The target is a bacterial DinB-like domain-containing protein, with this sequence: MNPTTLDALADFPRQLEAQFAAVPDGYARWTPDDWTGMPSEHFSPLGQLCHVRDIEIDGYHVRLRRMLDEDRPLLVSVDGDALALARRYDDAYASDVLAAFRAARRETLDLVSRLTPEQFARTGEFEGYGPLTVRGLIHYLCSHDQQHLAGMQWLLGKIDAARYAR

We start from an 88-residue minibinder: MTMREHLRELVAKYPGITSVTDLVQAASFAREFKALFRKLFRQYVAANAGKPVESAAQAPGSPETEREYKVKMYREVIRLHAEQQAAK

Predicted starting complex, target first:
């Protein structure tokens, strides 16, 4: 597995927390009127944290387990809007969400650190992405992390404009 | 049939699922919801075609409107599931 990818996965919880800390007081649940250009799912800064936690636990943990335990599974996407409503993201506490995410990412990294070359090569199919390996799935996890870092920056830019540019 | 009536029939197919989170993640529910959403949103777009809008994001077929419609359907599912559980 590419060591730069593993380093990025390990550092992502720190980066996510740092970017959320830049959100001004009172803006954790803020959303824009127009989402044009948003690089990730259309959630408030707090919703971004909840989504990332849930995609780790309900998405990637499940996908990794299935890829290791089943022969060529068909992996499914998680509907983030369904989870956000069912789990009441706007009622979440950021510190609890970040702690749960840190623990979930540690589990992911511990698992990945123990994978054999044969396990990295196991195959399946991912709805919307096509055929993949376990190694590819880990790259997609890293891609998902980067999408949400970009989304947080986009939100910070929009919040800054709402506060200071009009 | 209305959106609410369609969703009531769908939710009624799953009387044994007591958690709404488990319901929305259930594979068969997810497939049926997706099919119903595509059908109803298509009808919505057709019914609202040509109406004046303030921006491209508010157009009936826009990605923003599509997401808003889906979210509206999920809110109804949550409400209907709660009603179904309360009736037990």
């Amino acid at each position: 597995m590419n060591p730069t990818t593993l380093d990025a996965l390990a550092d992502f919880p720190r980066q996510l927390e740092a970017q959320f800390a830049a959100v001004p007081d009172g803006y954790a649940r803020w959303t824009p009127d127009d989402w044009t250009g948003m690089p990730s799912e259309h959630f408030s800064p707090l919703g971004q944290l909840c989504h990332v936690r849930d995609i780790e636990i309900d998405g990637y943990h499940v996908r990794l387990r299935r890829m290791l335990d089943e022969d060529r599974p068909l992996l499914v996407s998680v509907d983030g809007d369904a989870l956000a409503l069912a789990r009441r993201y706007d009622d979440a506490y950021a510190s609890d969400v970040l702690a749960a995410f840190r623990a979930a990412r540690r589990e992911t990294l511990d698992l990945v650190s123990r994978l054999t070359p044969e396990q990295f090569a196991r195959t399946g199919e991912f709805e919307g992405y096509g055929p993949l390996t376990v190694r590819g799935l880990i790259h997609y996890l890293c891609s998902h992390d980067q999408q949400h870092l970009a989304g947080m920056q986009w939100l910070l830019g929009k919040i800054d404009a709402a506060r200071y540019a009009r | 049939m209305t959106m609410r009536e369609h969703l009531r029939e769908l939710v009624a197919k799953y009387p044994g699922i007591t958690s709404v989170t488990d319901l929305v993640q259930a594979a068969s529910f997810a497939r049926e919801f997706k099919a119903l959403f595509r059908k109803l949103f298509r009808q919505y777009v057709a019914a609202n075609a040509g109406k004046p809008v303030e921006s491209a994001a508010q157009a009936p077929g826009s990605p923003e409107t599509e997401r808003e419609y889906k979210v509206k359907m999920y809110r109804e599912v949550i409400r209907l599931h709660a009603e179904q559980q309360a009736a037990k």

The site centres on a target helix bearing Asp81, Ala82, Leu83, Leu85, Ala86 and Arg87. Target loops add Asp33 to Thr36, His42, Phe43, Val78, Asp79 and Glu127. All structures and binding effects here are model predictions, not experimental findings.

From the binder's second helix, Val20, Val24 and Gln25 rest against target Ala86, Ala82 and Leu83, respectively. From its third, Lys34 pairs with target Glu127. Its fourth helix sets Arg67, Lys70, Val71 and Tyr74 around target Asp79 and Asp81, and Arg75 and Ile78 against target Leu85. Each trial alters the working design, meaning the best binder so far.

We begin with Ser19Asp/Thr21Asp/Glu64Arg on the binder, and predicted affinity roughly matches the start. Asp21 gains a salt bridge to target Arg87, which threonine only grazed. Position 19 stays out of contact, and position 64 loses a faint touch on target Trp35. The new charge pair brings no net benefit in this combination, so we keep the starting design.

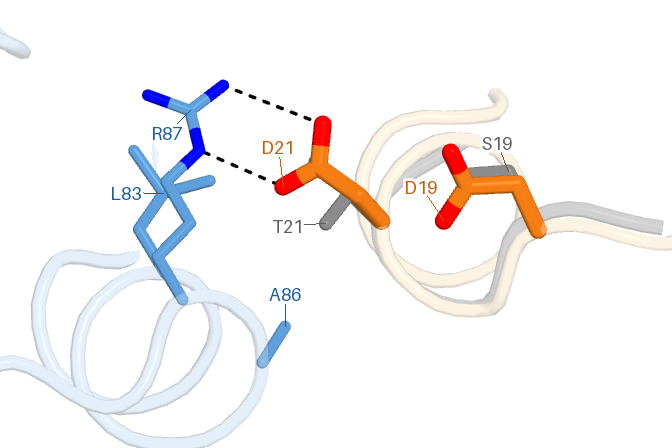
Thr21Asp and Ser19Asp with target Leu83, Ala86 and Arg87; old side chains are gray, new ones orange and target residues blue. Only one of the repeated predictions is pictured each time, with dashes for its possible hydrogen bonds; the text goes by what most predictions agree on, which may be fewer bonds.

There is reason to expect that Thr21Tyr/Ala57Glu/Val71Lys makes binding much weaker. The binder can no longer be placed reliably, so we have only the old contacts to reason from. Val71 sat against target Asp81, and Thr21 skimmed the target helix. Larger side chains may not fit there, even a lysine facing an acid, but we cannot separate the three substitutions.

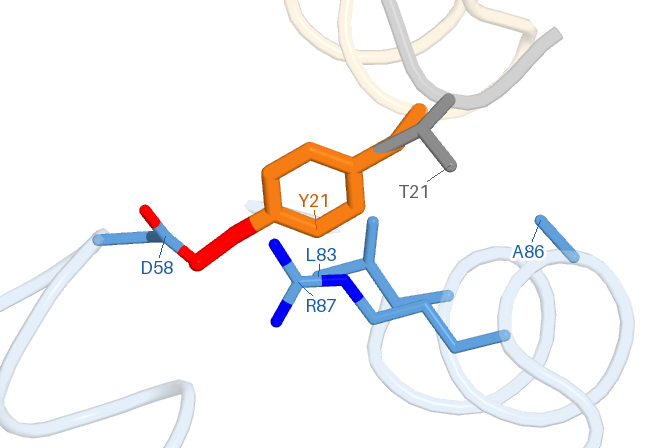
Thr21Tyr with target Asp58, Leu83, Ala86 and Arg87.

The Arg67Leu/Val71Ala/Tyr74Asn variant is predicted to bind far worse, and its position on the target is uncertain. Arg67 made a salt bridge to target Asp81 and a hydrogen bond to the backbone of target His42, and a leucine side chain can do neither. Shrinking binder positions 71 and 74 may also loosen the fit.

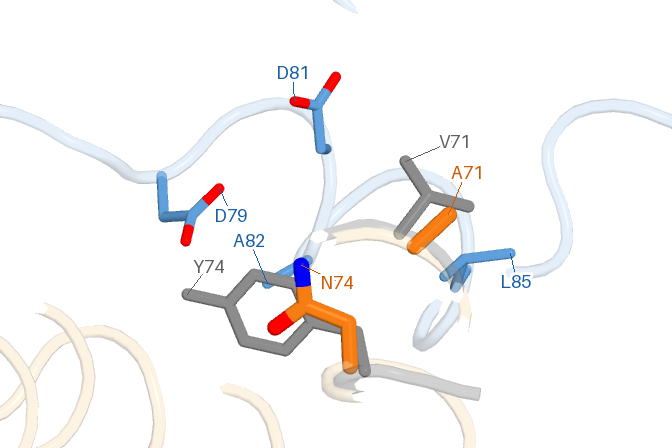
Tyr74Asn and Val71Ala with target Asp79, Asp81, Ala82 and Leu85.

For Gln25Asn/Glu64His/Arg67Tyr, the model expects binding to fall sharply. No dependable complex emerges. Again the binder gives up the positive charge facing target Asp81, a plausible cause, although shortening Gln25 beside target Leu83 or replacing Glu64 near target Trp35 could contribute.

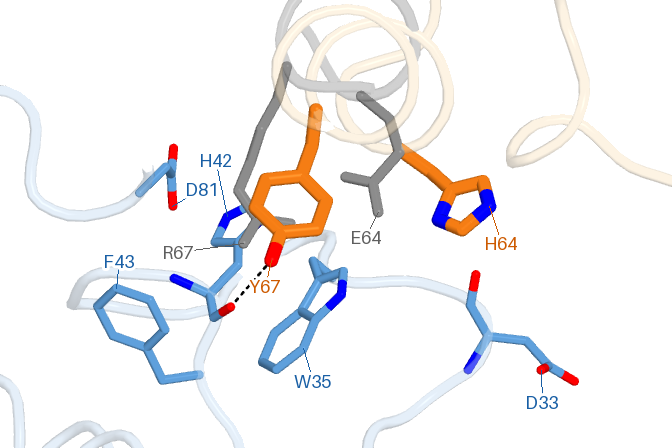
Arg67Tyr and Glu64His with target Asp33, Trp35, His42, Phe43 and Asp81.

The computed consequence of Val45Ala/Ser55Asn is roughly preserved binding. Binder position 45 makes no lasting contact with either side chain, and Asn55, in a loop, only brushes target Asp34 and Thr36. Such peripheral changes seem to matter little, and the working design stays as it is.

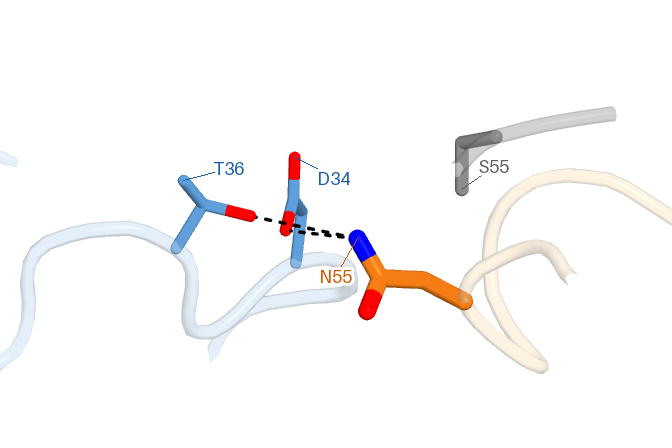
Ser55Asn with target Asp34 and Thr36, the old binder overlaid on the new pose.

Predicted affinity after Val20Leu/Arg75Val is greatly reduced. Leu20 still meets target Ala86, but Val75 no longer reaches target Leu85. Arginine has a long hydrocarbon stem that can lie against a leucine, and valine is both shorter and less at home in a helix. That may explain the loss, though extra bulk at binder position 20 remains a suspect.

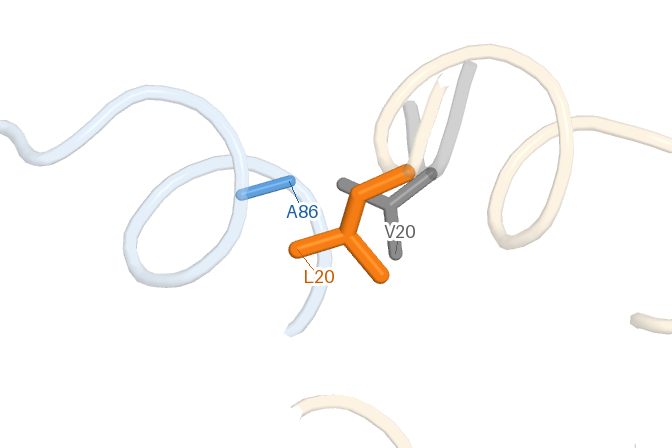
Val20Leu with target Ala86.

With Val71Asn/Arg75Trp on the binder, modelled affinity drops far below that of the working design. The arrangement of the two proteins becomes unclear. A polar amide replaces the valine against target Asp81, and a rigid ring replaces the flexible arginine against target Leu85. Either could spoil the fit between the helices.

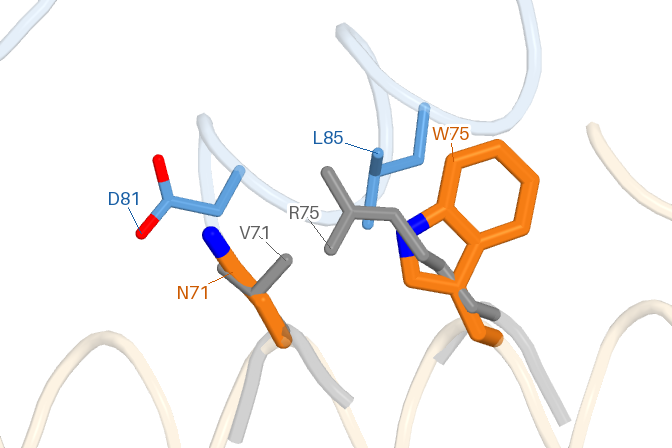
Val71Asn and Arg75Trp with target Asp81 and Leu85.

We can expect Ala57Arg/Tyr74Ser to make binding neither appreciably stronger nor weaker. Ser74 keeps contact with target Ala82 but loses the hydrogen bond to target Asp79, while binder Arg67 and Lys70 sit less snugly against target Asp81. Arg57 merely grazes target Asp33. The tyrosine thus appears dispensable, at least in this pairing, but neither substitution is carried forward.

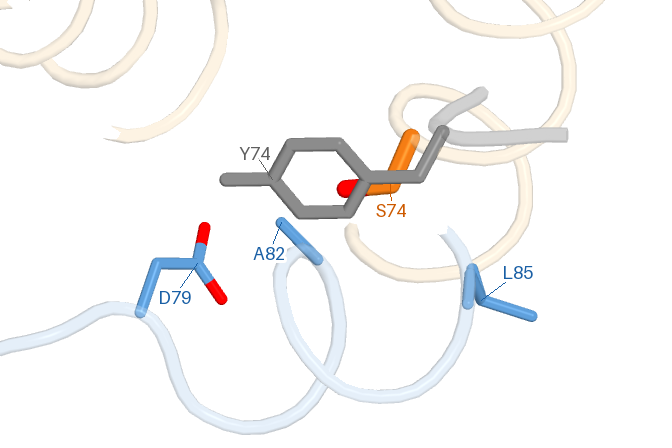
Tyr74Ser with target Asp79, Ala82 and Leu85.

The Val71His/Tyr74Ser variant binds far worse, by the model's estimate, and finds no trustworthy placement. We have just seen Ser74 tolerated, albeit alongside Arg57, so suspicion falls on His71. Its ring may be too large for the space valine occupies against target Asp81.

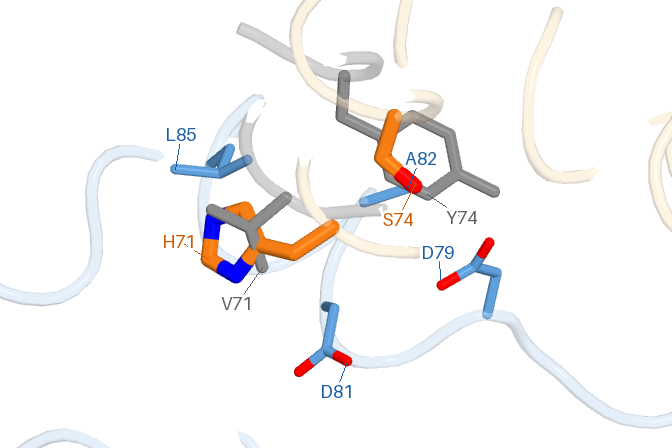
Tyr74Ser and Val71His with target Asp79, Asp81, Ala82 and Leu85.

For Arg67Val/Arg75Glu, binding is expected to fall steeply. The complex is too uncertain to show new contacts, but valine cannot reproduce the polar bonds of Arg67 to target His42 and Asp81. Glu75 also brings negative charge toward an already acidic site, which may compound the loss.

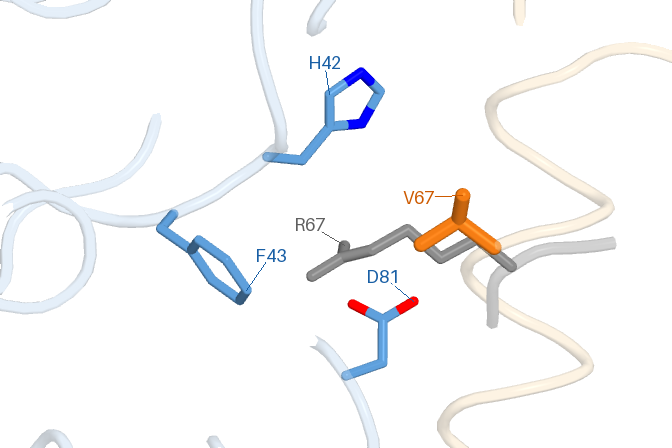
Arg67Val with target His42, Phe43 and Asp81.

The predicted consequence of Gly16Glu/Gln25Met/Glu64Gln is strengthened binding. Met25 keeps the contact with target Leu83 and adds target Val78, and its flexible, nonpolar side chain suits those hydrophobic partners. Neither Glu16 nor Gln64 holds a stable contact, so methionine offers the most visible explanation, though it is not tested alone. All three substitutions enter the working design.

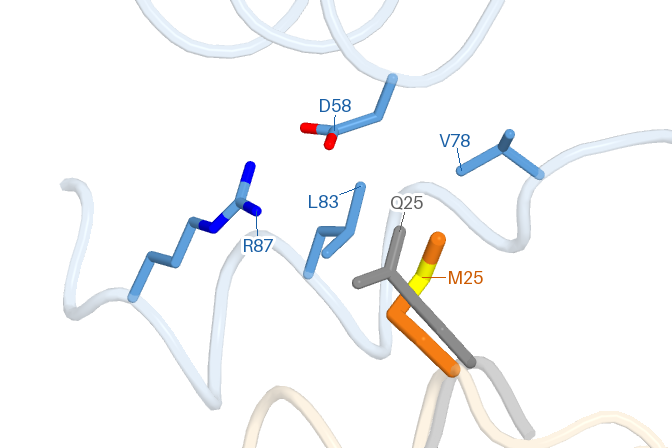
Gln25Met with target Asp58, Val78, Leu83 and Arg87.

Computed affinity after Val24Leu/Ala26Ser/Lys34Arg is reduced relative to this new working design. Leu24 still lies against target Ala82, but binder Val20 loses target Ala86, perhaps because the larger leucine props the helices apart. Arg34 also fails to keep the salt bridge to target Glu127, while position 26 stays off the target. We set this variant aside.

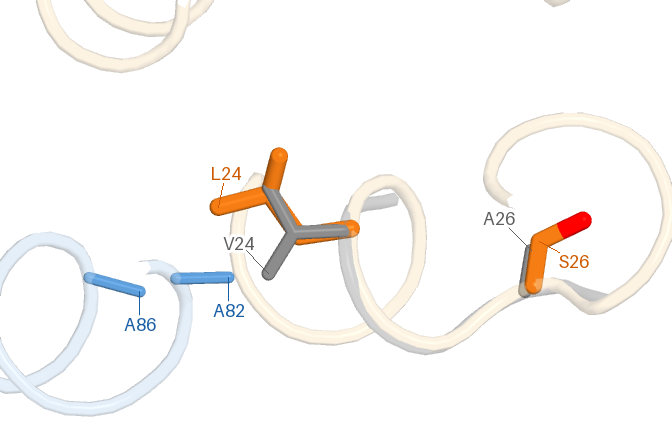
Val24Leu and Ala26Ser with target Ala82 and Ala86.

With Ser28Glu/Ala46Glu on the binder, predicted affinity increases. Both positions lie in the third helix, and neither engages the target before or after. Elsewhere, binder Gln64 now leans on target Trp35 and hydrogen bonds to the backbone of target Asp33 and Trp35, while binder Met25 lets go of target Val78. The effect looks indirect, and the contacts do not tell us how it arises. Both glutamates join the working design.

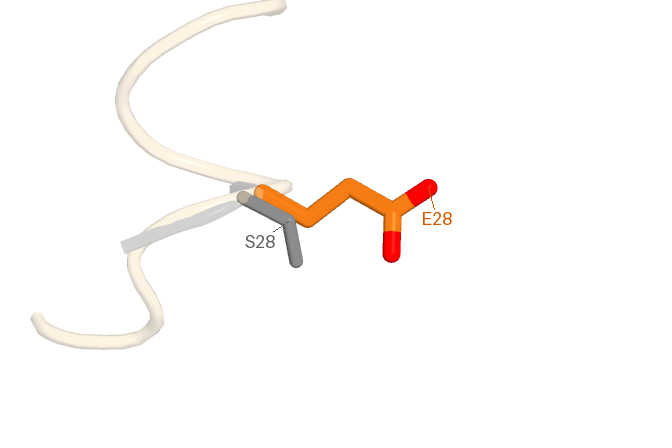
Ser28Glu, with no target residue near enough to be drawn.

There is reason to expect that Ser55Asn/Tyr74Arg/Arg75Asn weakens binding greatly. The model cannot settle on a bound arrangement. Asn55 was tolerated earlier, which points toward the other two substitutions. In the working design, Tyr74 and Arg75 both cover target Leu85, and a charged group at 74 with a short amide at 75 may serve that nonpolar surface poorly.

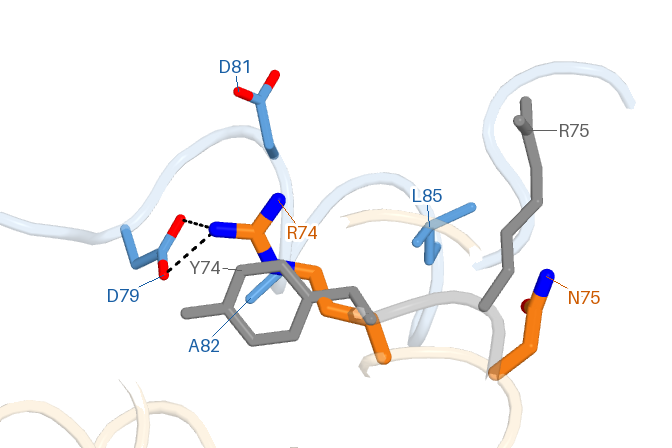
Tyr74Arg and Arg75Asn with target Asp79, Asp81, Ala82 and Leu85.

The Val24Ser/Ser55Thr variant is predicted to bind much worse. Small, polar Ser24 hardly reaches target Ala82, and Thr55 loses a light touch on target Asp34. Binder Met25 regains target Val78, but binder Gln64 loses its hold on target Asp33 and Trp35. The cost may come from either patch, or both.

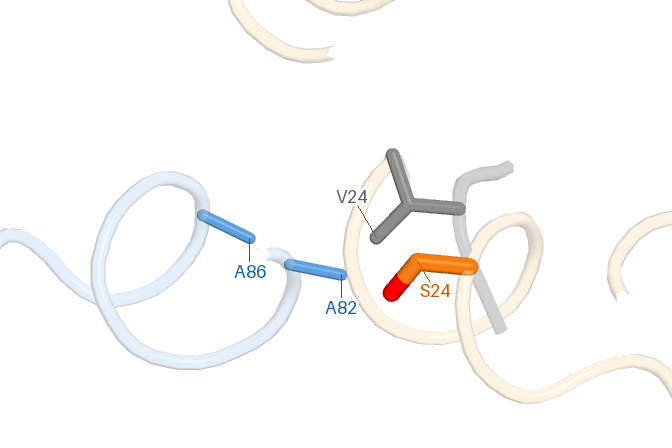
Val24Ser with target Ala82 and Ala86.

For Val20Leu/Lys70Glu/Tyr74Ile, the model expects a large fall in binding. Lys70 formed salt bridges with target Asp79 and Asp81, whereas Glu70 puts a negative charge beside both, so repulsion is a likely contributor. Leu20 retains target Ala86, and Ile74 fits against target Asp81, Ala82 and Leu85 without tyrosine's hydrogen bond. Binder Gln64 also loses part of its grip on the target loop. The working design is unchanged.

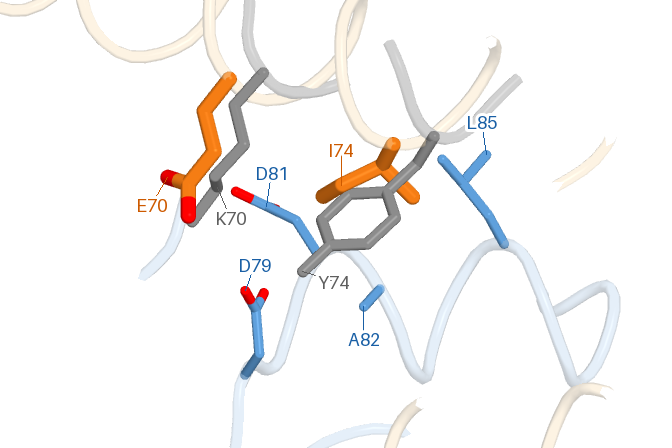
Tyr74Ile and Lys70Glu with target Asp79, Asp81, Ala82 and Leu85.

The best design overall therefore carries Gly16Glu/Gln25Met/Ser28Glu/Ala46Glu/Glu64Gln. Its interface is modelled with confidence, and it is predicted to bind far better than the start.

Here is its sequence: MTMREHLRELVAKYPEITSVTDLVMAAEFAREFKALFRKLFRQYVEANAGKPVESAAQAPGSPQTEREYKVKMYREVIRLHAEQQAAK

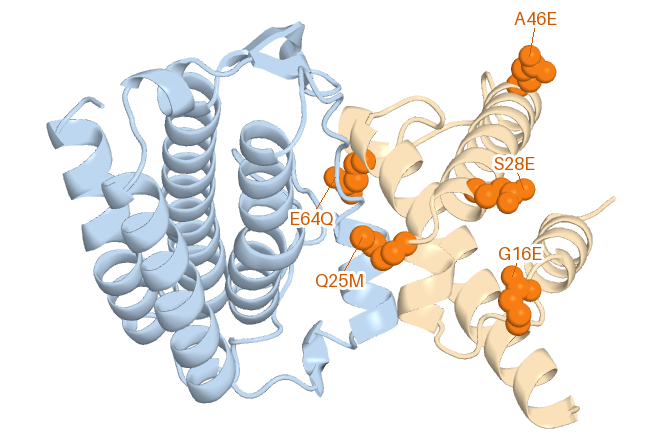
The whole final complex, with the target pale blue, the binder pale orange and side chains that differ from the start as orange spheres.

So what does this target want? Since substitutions always came in groups, each preference is an inference. The predictions favor positive charge facing target Asp79 and Asp81, supplied by binder Lys70 and Arg67, the latter also bonding to the backbone of target His42. Along the target helix, they favor compact valines at binder positions 20, 24 and 71, methionine at 25 against target Leu83, and a long Arg75 beside Ile78 over target Leu85. Binder Tyr74 adds packing and a hydrogen bond, though serine can stand in for it in one setting. At the edge, they favor binder Gln64 bonding to the target's loop backbone, which appears once Glu28 and Glu46 are present.

They argue against an acid at binder position 70, removing either Arg67 or Arg75, bulky or polar side chains at 71, and trading Val24 for a larger or more polar residue.